# A nanobody interface on a *Paraburkholderia* acyl carrier protein

## Sequences and site

The target is an acyl carrier protein from *Paraburkholderia*, a small helical protein of the family that carries growing acyl chains in fatty acid synthesis. The binder is a 112-residue nanobody. Residues are numbered sequentially along each chain as shown, not by an antibody scheme.

Target sequence: MQTNIEERVKKIIAEKMDIPATGISNGASLVADIGCDSLDLLELVMDVEDEFGLEISDEGAEKLQTVQQVIDYVMAEVAA

Starting binder sequence: EVQLVESGGGLVQAGGSLRLSCVASGITSSLDGAAWYRQPPGNERDWVATIGPDYTNYADSVKGRFTVSRDNAKNTLYLQMNSLEPEDTATYYCWDIRKGIWGQGTLVTVSS

Computed backbone of the complex, before any changes:
Amino acid sequence: MQTNIEERVKKIIAEKMDIPATGISNGASLVADIGCDSLDLLELVMDVEDEFGLEISDEGAEKLQTVQQVIDYVMAEVAA
Amino acid sequence: EVQLVESGGGLVQAGGSLRLSCVASGITSSLDGAAWYRQPPGNERDWVATIGPDYTNYADSVKGRFTVSRDNAKNTLYLQMNSLEPEDTATYYCWDIRKGIWGQGTLVTVSS
Repeated sequence: MQTNIEERVKKIIAEKMDIPATGISNGASLVADIGCDSLDLLELVMDVEDEFGLEISDEGAEKLQTVQQVIDYVMAEVAA
Repeated sequence: EVQLVESGGGLVQAGGSLRLSCVASGITSSLDGAAWYRQPPGNERDWVATIGPDYTNYADSVKGRFTVSRDNAKNTLYLQMNSLEPEDTATYYCWDIRKGIWGQGTLVTVSS
């Protein structure tokens, strides 16, 4: 069941940034590799919150720099 | 308050093994979700491995060589590193996912 979180996170990023989900590496930097600006990052966080029914604090959001960090945060919150 | 303290780093020859530890100080701390990152000299921190309540995941570059584990009784996260390569040289950090807290880091140097 938890395996779908990675796919769903990558789908959100792919749609937001208009890139193929299959081209998104887990270790990719959201800014340096994916090319997110500040607005993209805010919208990405909001989309993740909406998709998973979560609340991500501003402090937590600032520390999400890679695709894997987003995945890890969501998995930790859902398992709670 | 919670602090994370890494240990176990050092100099090791290529092909060797090392086991890193990350101890959470504070008797009520929990490492329900934690990760290892590494920062090679002059580079950004790269994700290495994650351990959550019911899952583990590894970066492709370390998969099959590194194993993350946890001892909840000791509030300790471990990273077993086998078949080390010079490219694994980095300062290794543990990170508490929910609290967003980094440790101080422990240096691993792999010589050829």

Every structure and every effect on binding described here is computed, not measured.

The site lies mostly on target helices, from Gly60 and Lys63 to Gln68, Asp72, Tyr73, Met75, Ala76 and Glu77, with Leu64 in a loop. It mixes greasy patches with charges of both signs.

In the starting model, the binder's second loop (CDR2) supplies Thr50, which hydrogen-bonds to target Asp72, Pro53 against Ala79, Tyr55 against Met75, and Asn57, which hydrogen-bonds to Gln68. The third loop (CDR3) supplies Trp95 against Lys63, Ile97 against Asp72 and Tyr73, and Arg98, which pairs with Glu77 and reaches Ala76. The backbone of Gly100 hydrogen-bonds to Lys63. Framework residues Tyr37 and Trp47 touch Gln69 and Gln68.

Each candidate below is compared with the parent, the best design so far.

## CDR2 and CDR3 around Met75, Asp72 and Lys63

The first candidate carries T50K and Y55I. After these swaps, the binder is predicted to bind more loosely, and the parent stays. In the parent, Thr50 hydrogen-bonds to target Asp72 and Tyr55 covers Met75; the new side chains have no reliable modelled placement. Lysine's charge is opposite to that of Asp72, so simple charge matching does not explain the drop.

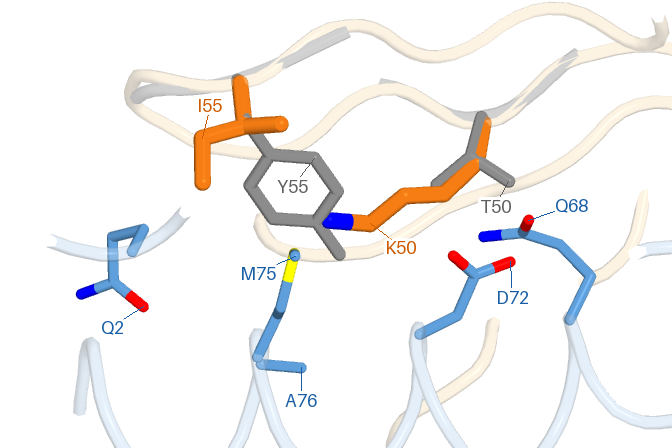
T50K and Y55I laid onto the earlier design's pose, with the old side chains gray, the new ones orange and target residues including Gln68, Asp72, Met75 and Ala76 blue. Only one of the repeated predictions is pictured each time, with dashes for its possible hydrogen bonds; the discussion ignores those that don't recur across predictions.

The next candidate combines N57H, I97R and G100D. Following these swaps, this binder is predicted to bind the target less tightly, so the parent is kept. Asn57 had bonded to target Gln68, Ile97 had rested on Asp72 and Tyr73, and Gly100 had used its backbone to hold Lys63. No dependable contacts replace them. One possible cost is the exchange of greasy Ile97 for a charged arginine.

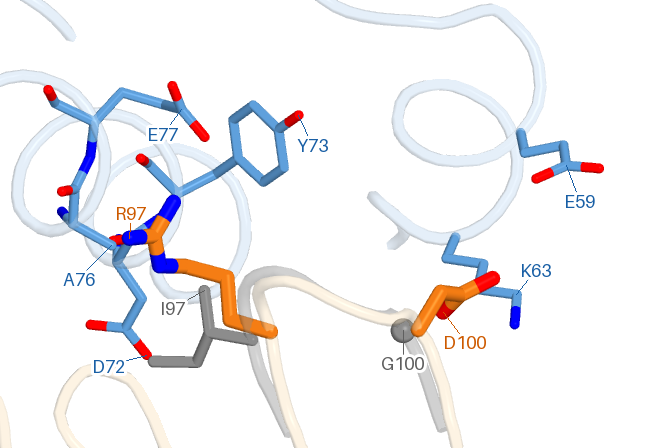
I97R and G100D laid onto the earlier design's pose, near target Glu59, Lys63, Asp72, Tyr73, Ala76 and Glu77.

P53V and G100E come next. Predicted affinity for the target is reduced after these swaps, and the parent is unchanged. Pro53 had touched target Ala79, while the backbone of Gly100 had bonded to Lys63. The modelled pose of the candidate is too uncertain to show what follows. Glutamate should attract Lys63 by charge, so the contacts leave the result unexplained.

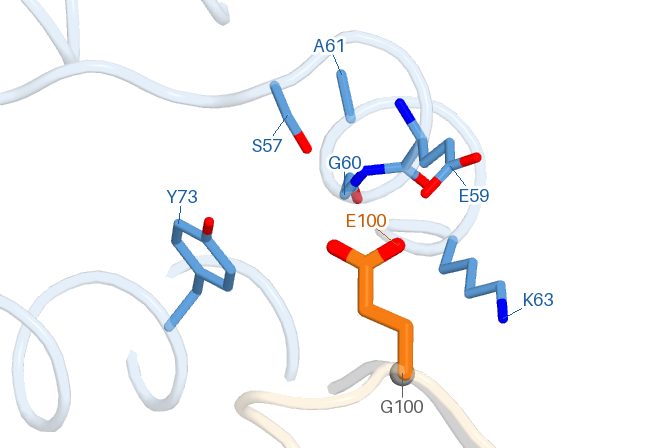
G100E laid onto the earlier design's pose, near target Glu59, Gly60, Lys63 and Tyr73.

Another candidate pairs Y55S with I97V. After these swaps, the binder is expected to bind more loosely; the parent remains. Tyr55 had covered target Met75, and Ile97 had lain against Asp72 and Tyr73. Both replacements are smaller, so they may offer less surface to these residues, though their own contacts cannot be read with confidence.

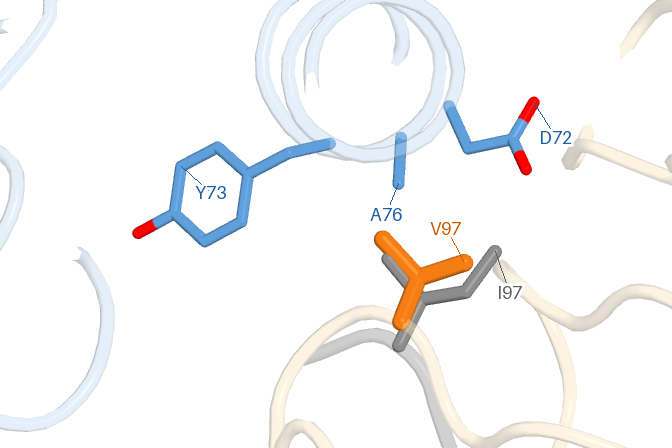
I97V beside target Asp72, Tyr73 and Ala76.

Three swaps follow together: P53V, G100S and I101P. Following them, this binder is predicted to bind the target less tightly, and it is not carried forward. Pro53 had touched target Ala79 and Gly100 had held Lys63 through its backbone, while Ile101 had no steady contact with the target. Proline is rigid, so it may disturb the loop at 101, but the model gives no secure view of the new arrangement.

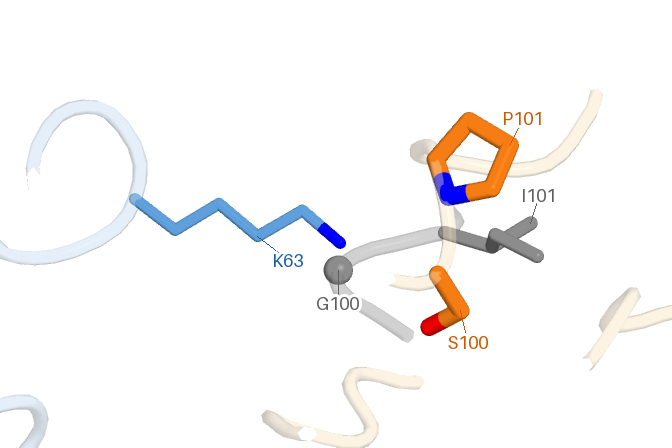
G100S and I101P beside target Lys63.

The following candidate has Y55F, N57D and R98Q. Predicted affinity for the target is reduced after these swaps, and the parent stays. Tyr55 had covered target Met75, Asn57 had bonded to Gln68, and Arg98 had paired with Glu77 while reaching Ala76. Glutamine has no charge to pair with Glu77, which may contribute. The new contacts are unresolved, and the three effects cannot be separated.

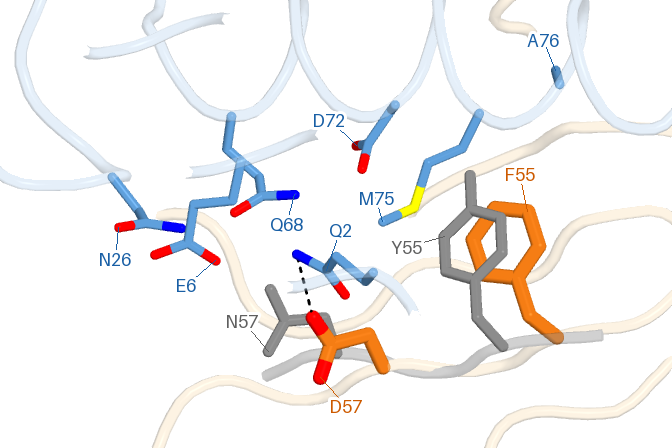
Y55F and N57D near target residues including Gln68, Asp72, Met75 and Ala76.

Y55I returns, now with W95H and G100V. After these swaps, the binder is predicted to bind more loosely, leaving the parent in place. The parent's Tyr55 had covered target Met75, and both Trp95 and the backbone of Gly100 had engaged Lys63. None of the replacements settles into a trustworthy pose. The old contacts do not reveal which swap matters most.

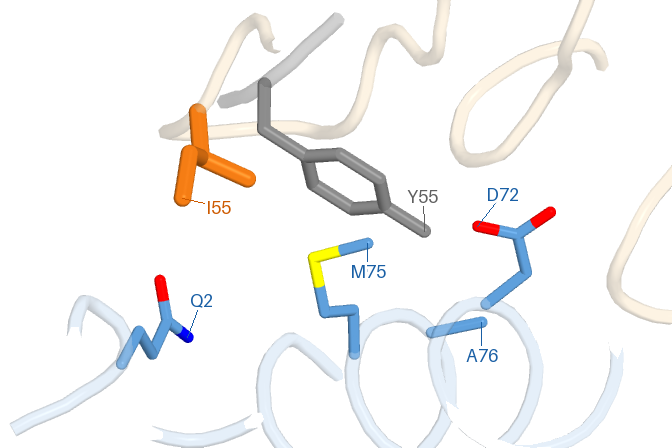
Y55I near target Gln2, Asp72, Met75 and Ala76.

The next trio is N57L, W95T and G100A. Following these swaps, this binder is predicted to bind the target about as tightly as the parent, which is retained. Leu57 gives up the hydrogen bond to target Gln68 for slight contact with Gln68 and Asp72. Thr95 loses Trp95's hold on Lys63, while Ala100 rests against that lysine instead of bonding through its backbone. Elsewhere, Tyr37 trades its bond to Gln69 for one to Thr66, and Arg98 leaves Ala76. These gains and losses may roughly cancel.

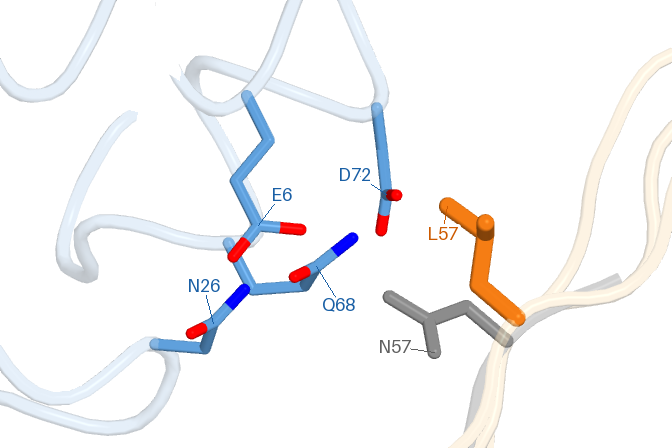
N57L near target Glu6, Asn26, Gln68 and Asp72.

## Positions 50, 52, 55 and 100

This candidate swaps two glycines, G52L and G100Y. Predicted affinity for the target is improved after these swaps, and the design becomes the new parent. Gly52 had no steady contact; Leu52 lies against target Met75 and Ala76. Tyr100 replaces Gly100's backbone bond to Lys63 with broad contact across Glu59, Gly60, Lys63, Leu64 and Tyr73, plus a hydrogen bond to Tyr73. The added side-chain surface probably outweighs the lost hydrogen bonds from Tyr37 to Gln69 and from Arg98 to the backbone of Ala76. The two swaps' shares are unknown.

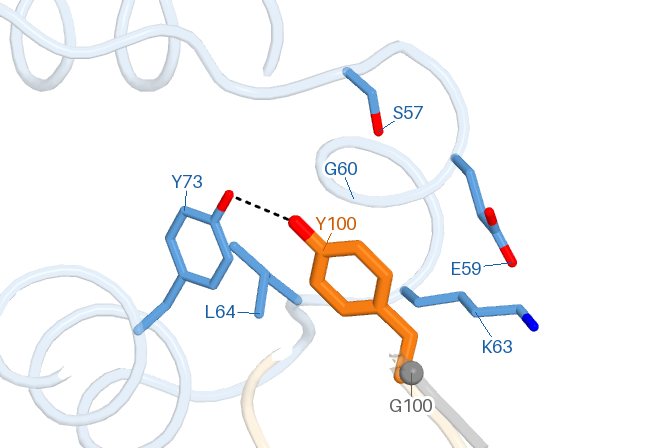
G100Y near target Glu59, Gly60, Lys63, Leu64 and Tyr73.

On that parent, a candidate carries T28G, T50K and Y55V. After these swaps, the binder is predicted to bind far more loosely, so the parent is kept. Thr28 had made no steady contact, Thr50 had bonded to target Asp72, and Tyr55 had covered Met75. No firm contacts can be assigned to the new residues. Lysine again has the right charge for Asp72, so the contacts do not account for so large a loss.

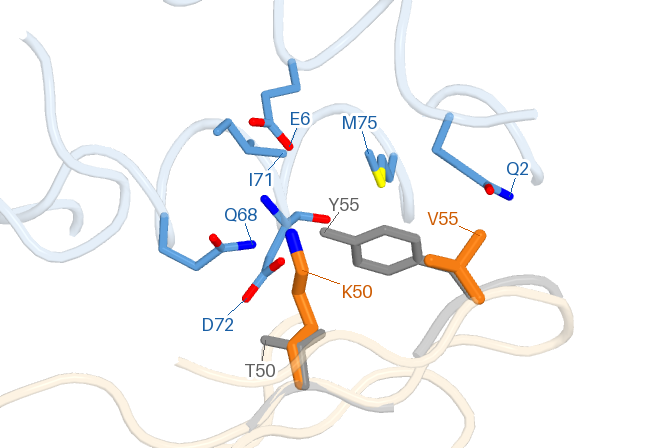
T50K and Y55V laid onto the earlier design's pose, near target Gln68, Ile71, Asp72 and Met75.

T50K and Y55V reappear, this time with Y100L and without T28G. Following these swaps, this binder is predicted to bind the target more tightly, and it becomes the parent. Lys50 replaces Thr50's hydrogen bond with a salt bridge to target Asp72 and also lies along Met75, which Val55 now only grazes. Leu100 keeps Gly60, Lys63, Leu64 and Tyr73 but gives up Glu59 and the hydrogen bond to Tyr73; Ile97 also leaves Tyr73. The opposite charges of Lys50 and Asp72 may help, though no swap is tested alone.

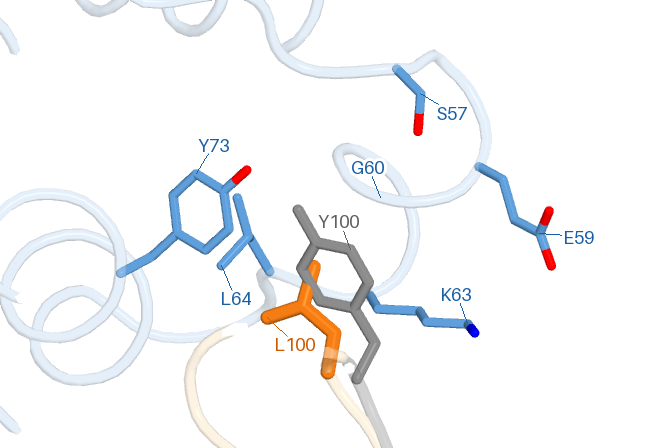
Y100L near target Glu59, Gly60, Lys63, Leu64 and Tyr73.

## CDR3 from Ile97 to Leu100, with Leu52 alongside

I97N and L100W form the next candidate. Predicted affinity for the target is greatly reduced after these swaps, and the parent stays. Ile97 had rested on target Asp72, and Leu100 had lain against Gly60, Lys63, Leu64 and Tyr73. Tryptophan is much larger than leucine and may not fit there. The candidate's actual contacts remain unclear.

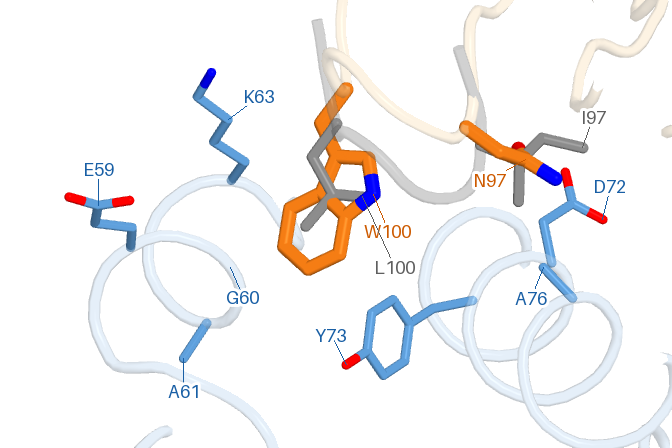
I97N and L100W near target Gly60, Lys63, Asp72, Tyr73 and Ala76.

The next pair is R98D and L100I. After these swaps, the binder is expected to bind far more loosely, and it is set aside. Arg98 had formed a salt bridge with target Glu77 and touched Ala76, while Leu100 had covered Gly60, Lys63, Leu64 and Tyr73. Aspartate shares Glu77's negative charge, so repulsion may contribute, although the modelled pose is not secure and L100I could matter too.

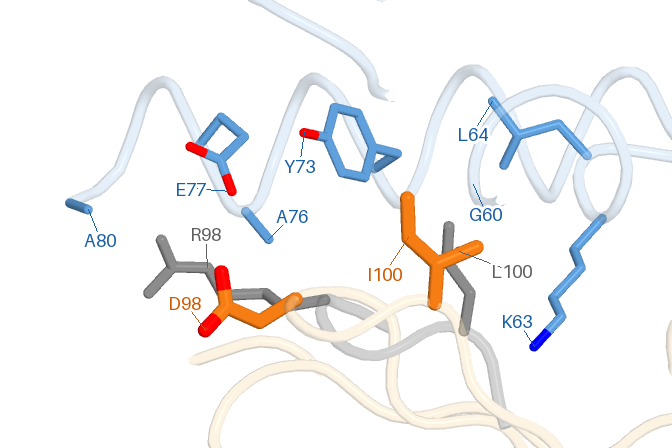
R98D and L100I near target Gly60, Lys63, Leu64, Tyr73, Ala76 and Glu77.

I97L and R98P then come together. Following these swaps, this binder is predicted to bind the target far less tightly, and the parent holds. Ile97 had lain against target Asp72, and Arg98 had engaged Ala76 and Glu77. Proline carries no charge for Glu77, a likely loss. What the new residues touch instead cannot be told.

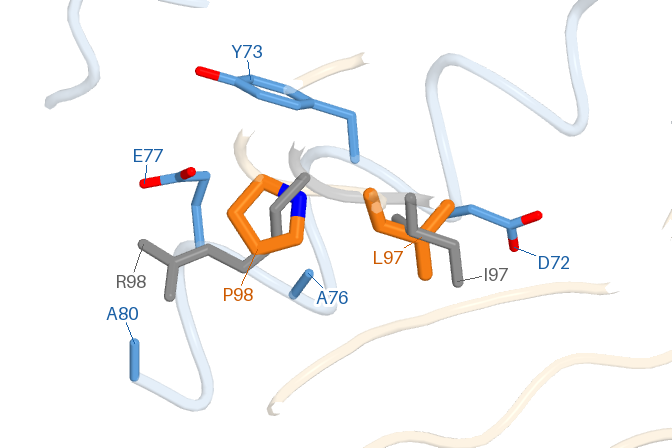
I97L and R98P near target Asp72, Tyr73, Ala76 and Glu77.

Another candidate joins L52Y to I97M. Predicted affinity for the target is greatly reduced after these swaps, and the parent is unchanged. Leu52 had lain against target Met75 and Ala76, with Ile97 on Asp72. Tyrosine is bulkier than leucine and may fit poorly beside Met75, but without a confident placement this stays a guess.

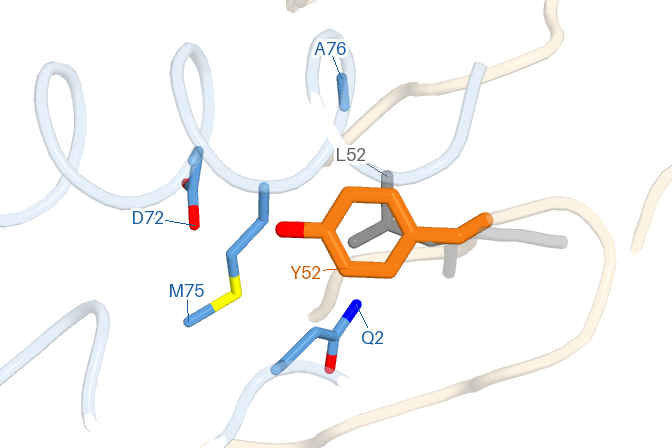
L52Y near target Gln2, Asp72, Met75 and Ala76.

## CDR1 and its neighbors

T28G now returns, paired with A34M. After these swaps, the binder is predicted to bind more tightly, and the design becomes the parent. Neither position has a steady target contact before or after. The contacts therefore do not explain the gain; an indirect effect on the binder's own shape is possible.

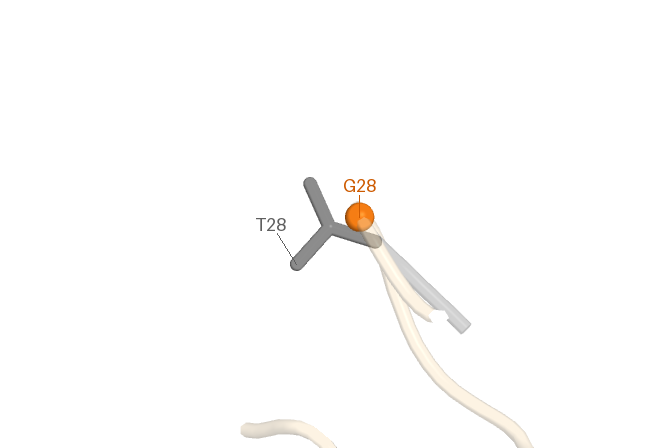
T28G, with no target residue close enough to be drawn.

The next candidate carries R98K and L100I. Following these swaps, this binder is predicted to bind the target far less tightly, so the parent stays. Arg98 had paired with target Glu77 and touched Ala76; Leu100 had covered Gly60, Lys63, Leu64 and Tyr73. Lysine keeps the positive charge, so lost charge is not the answer. Isoleucine's different branching may suit the site less well, but the new pose is uncertain.

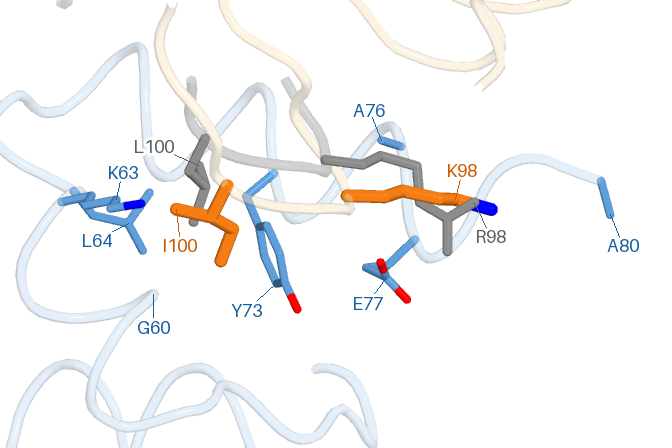
R98K and L100I near target Gly60, Lys63, Leu64, Tyr73, Ala76 and Glu77.

S29A and K50T make up the next candidate. Predicted affinity for the target is greatly reduced after these swaps, and the parent is kept. Residue 29 has no steady contact either way. Thr50 hydrogen-bonds to target Asp72 but loses Lys50's salt bridge and its cover over Met75, a plausible cost. Leu100 gains a backbone hydrogen bond to Lys63, which evidently does not compensate.

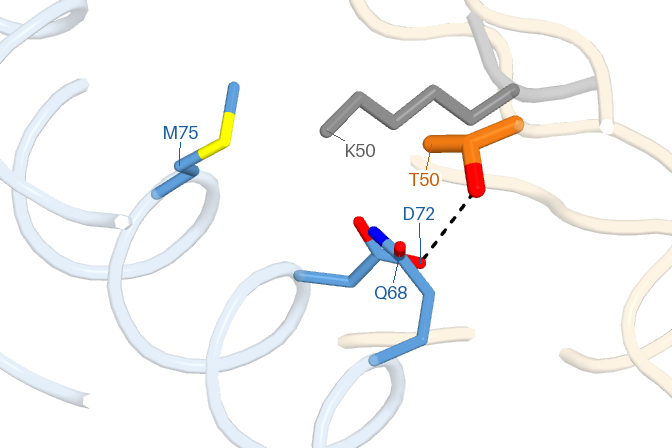
K50T near target Gln68, Asp72 and Met75.

## The final interface

The best design is the parent that carries T28G, A34M, T50K, G52L, Y55V and G100L relative to the start. It is predicted to bind far more tightly than the starting design, with moderate confidence in the modelled interface.

Final binder sequence: EVQLVESGGGLVQAGGSLRLSCVASGIGSSLDGMAWYRQPPGNERDWVAKILPDVTNYADSVKGRFTVSRDNAKNTLYLQMNSLEPEDTATYYCWDIRKLIWGQGTLVTVSS

Lys50 pairs with target Asp72 and covers Met75, beside Leu52 on Met75 and Ala76. Arg98 pairs with Glu77, Ile97 rests on Asp72, and Leu100 covers Gly60, Lys63, Leu64 and Tyr73. Trp95 now touches Gln69, and Trp47 still touches Gln68. One blemish is binder Glu44, which sits near target Asp33 with the same charge.

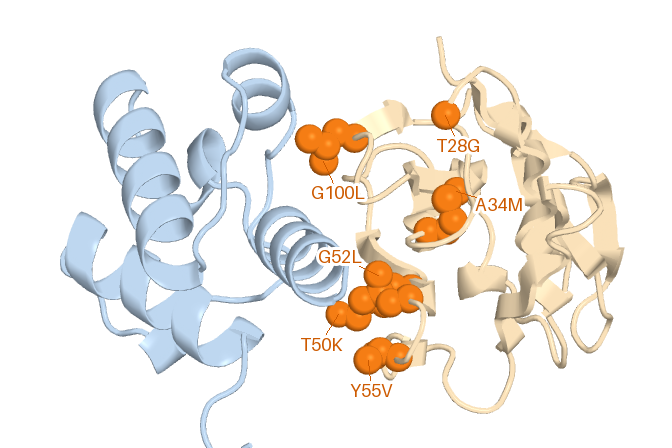
The whole final complex, with the target pale blue, the binder pale orange and the side chains that differ from the start shown as orange spheres.

## What this target wants from a binder

The predictions favor a greasy, medium-sized side chain at binder position 100, over target Gly60, Lys63, Leu64 and Tyr73. Leucine serves in the final design, and tyrosine also appears in an improved one. Candidates with acidic residues, serine, valine, tryptophan or isoleucine there fare worse, always alongside other swaps.

At position 50, they favor lysine, which can pair with Asp72 and cover Met75, but only in the right setting: two earlier candidates with T50K lose ground. Leucine at 52 suits Met75 and Ala76, while the candidate with tyrosine there falls far behind. Valine at 55 appears acceptable when Lys50 helps cover Met75.

Arginine at 98, facing Glu77 and Ala76, and isoleucine at 97, by Asp72, are best left alone. Every candidate that changes either one is predicted to be weaker, even with lysine at 98 or another greasy residue at 97, though none tests a swap by itself. Positions 57 and 95 may be more forgiving, since N57L and W95T together with G100A cost little, but candidates with other residues there do worse.

The main things to avoid appear to be a negative charge facing Glu77 and the loss of side-chain cover over Met75. Finally, T28G with A34M suggests that residues away from the target can matter in the predictions, for reasons the contacts do not reveal.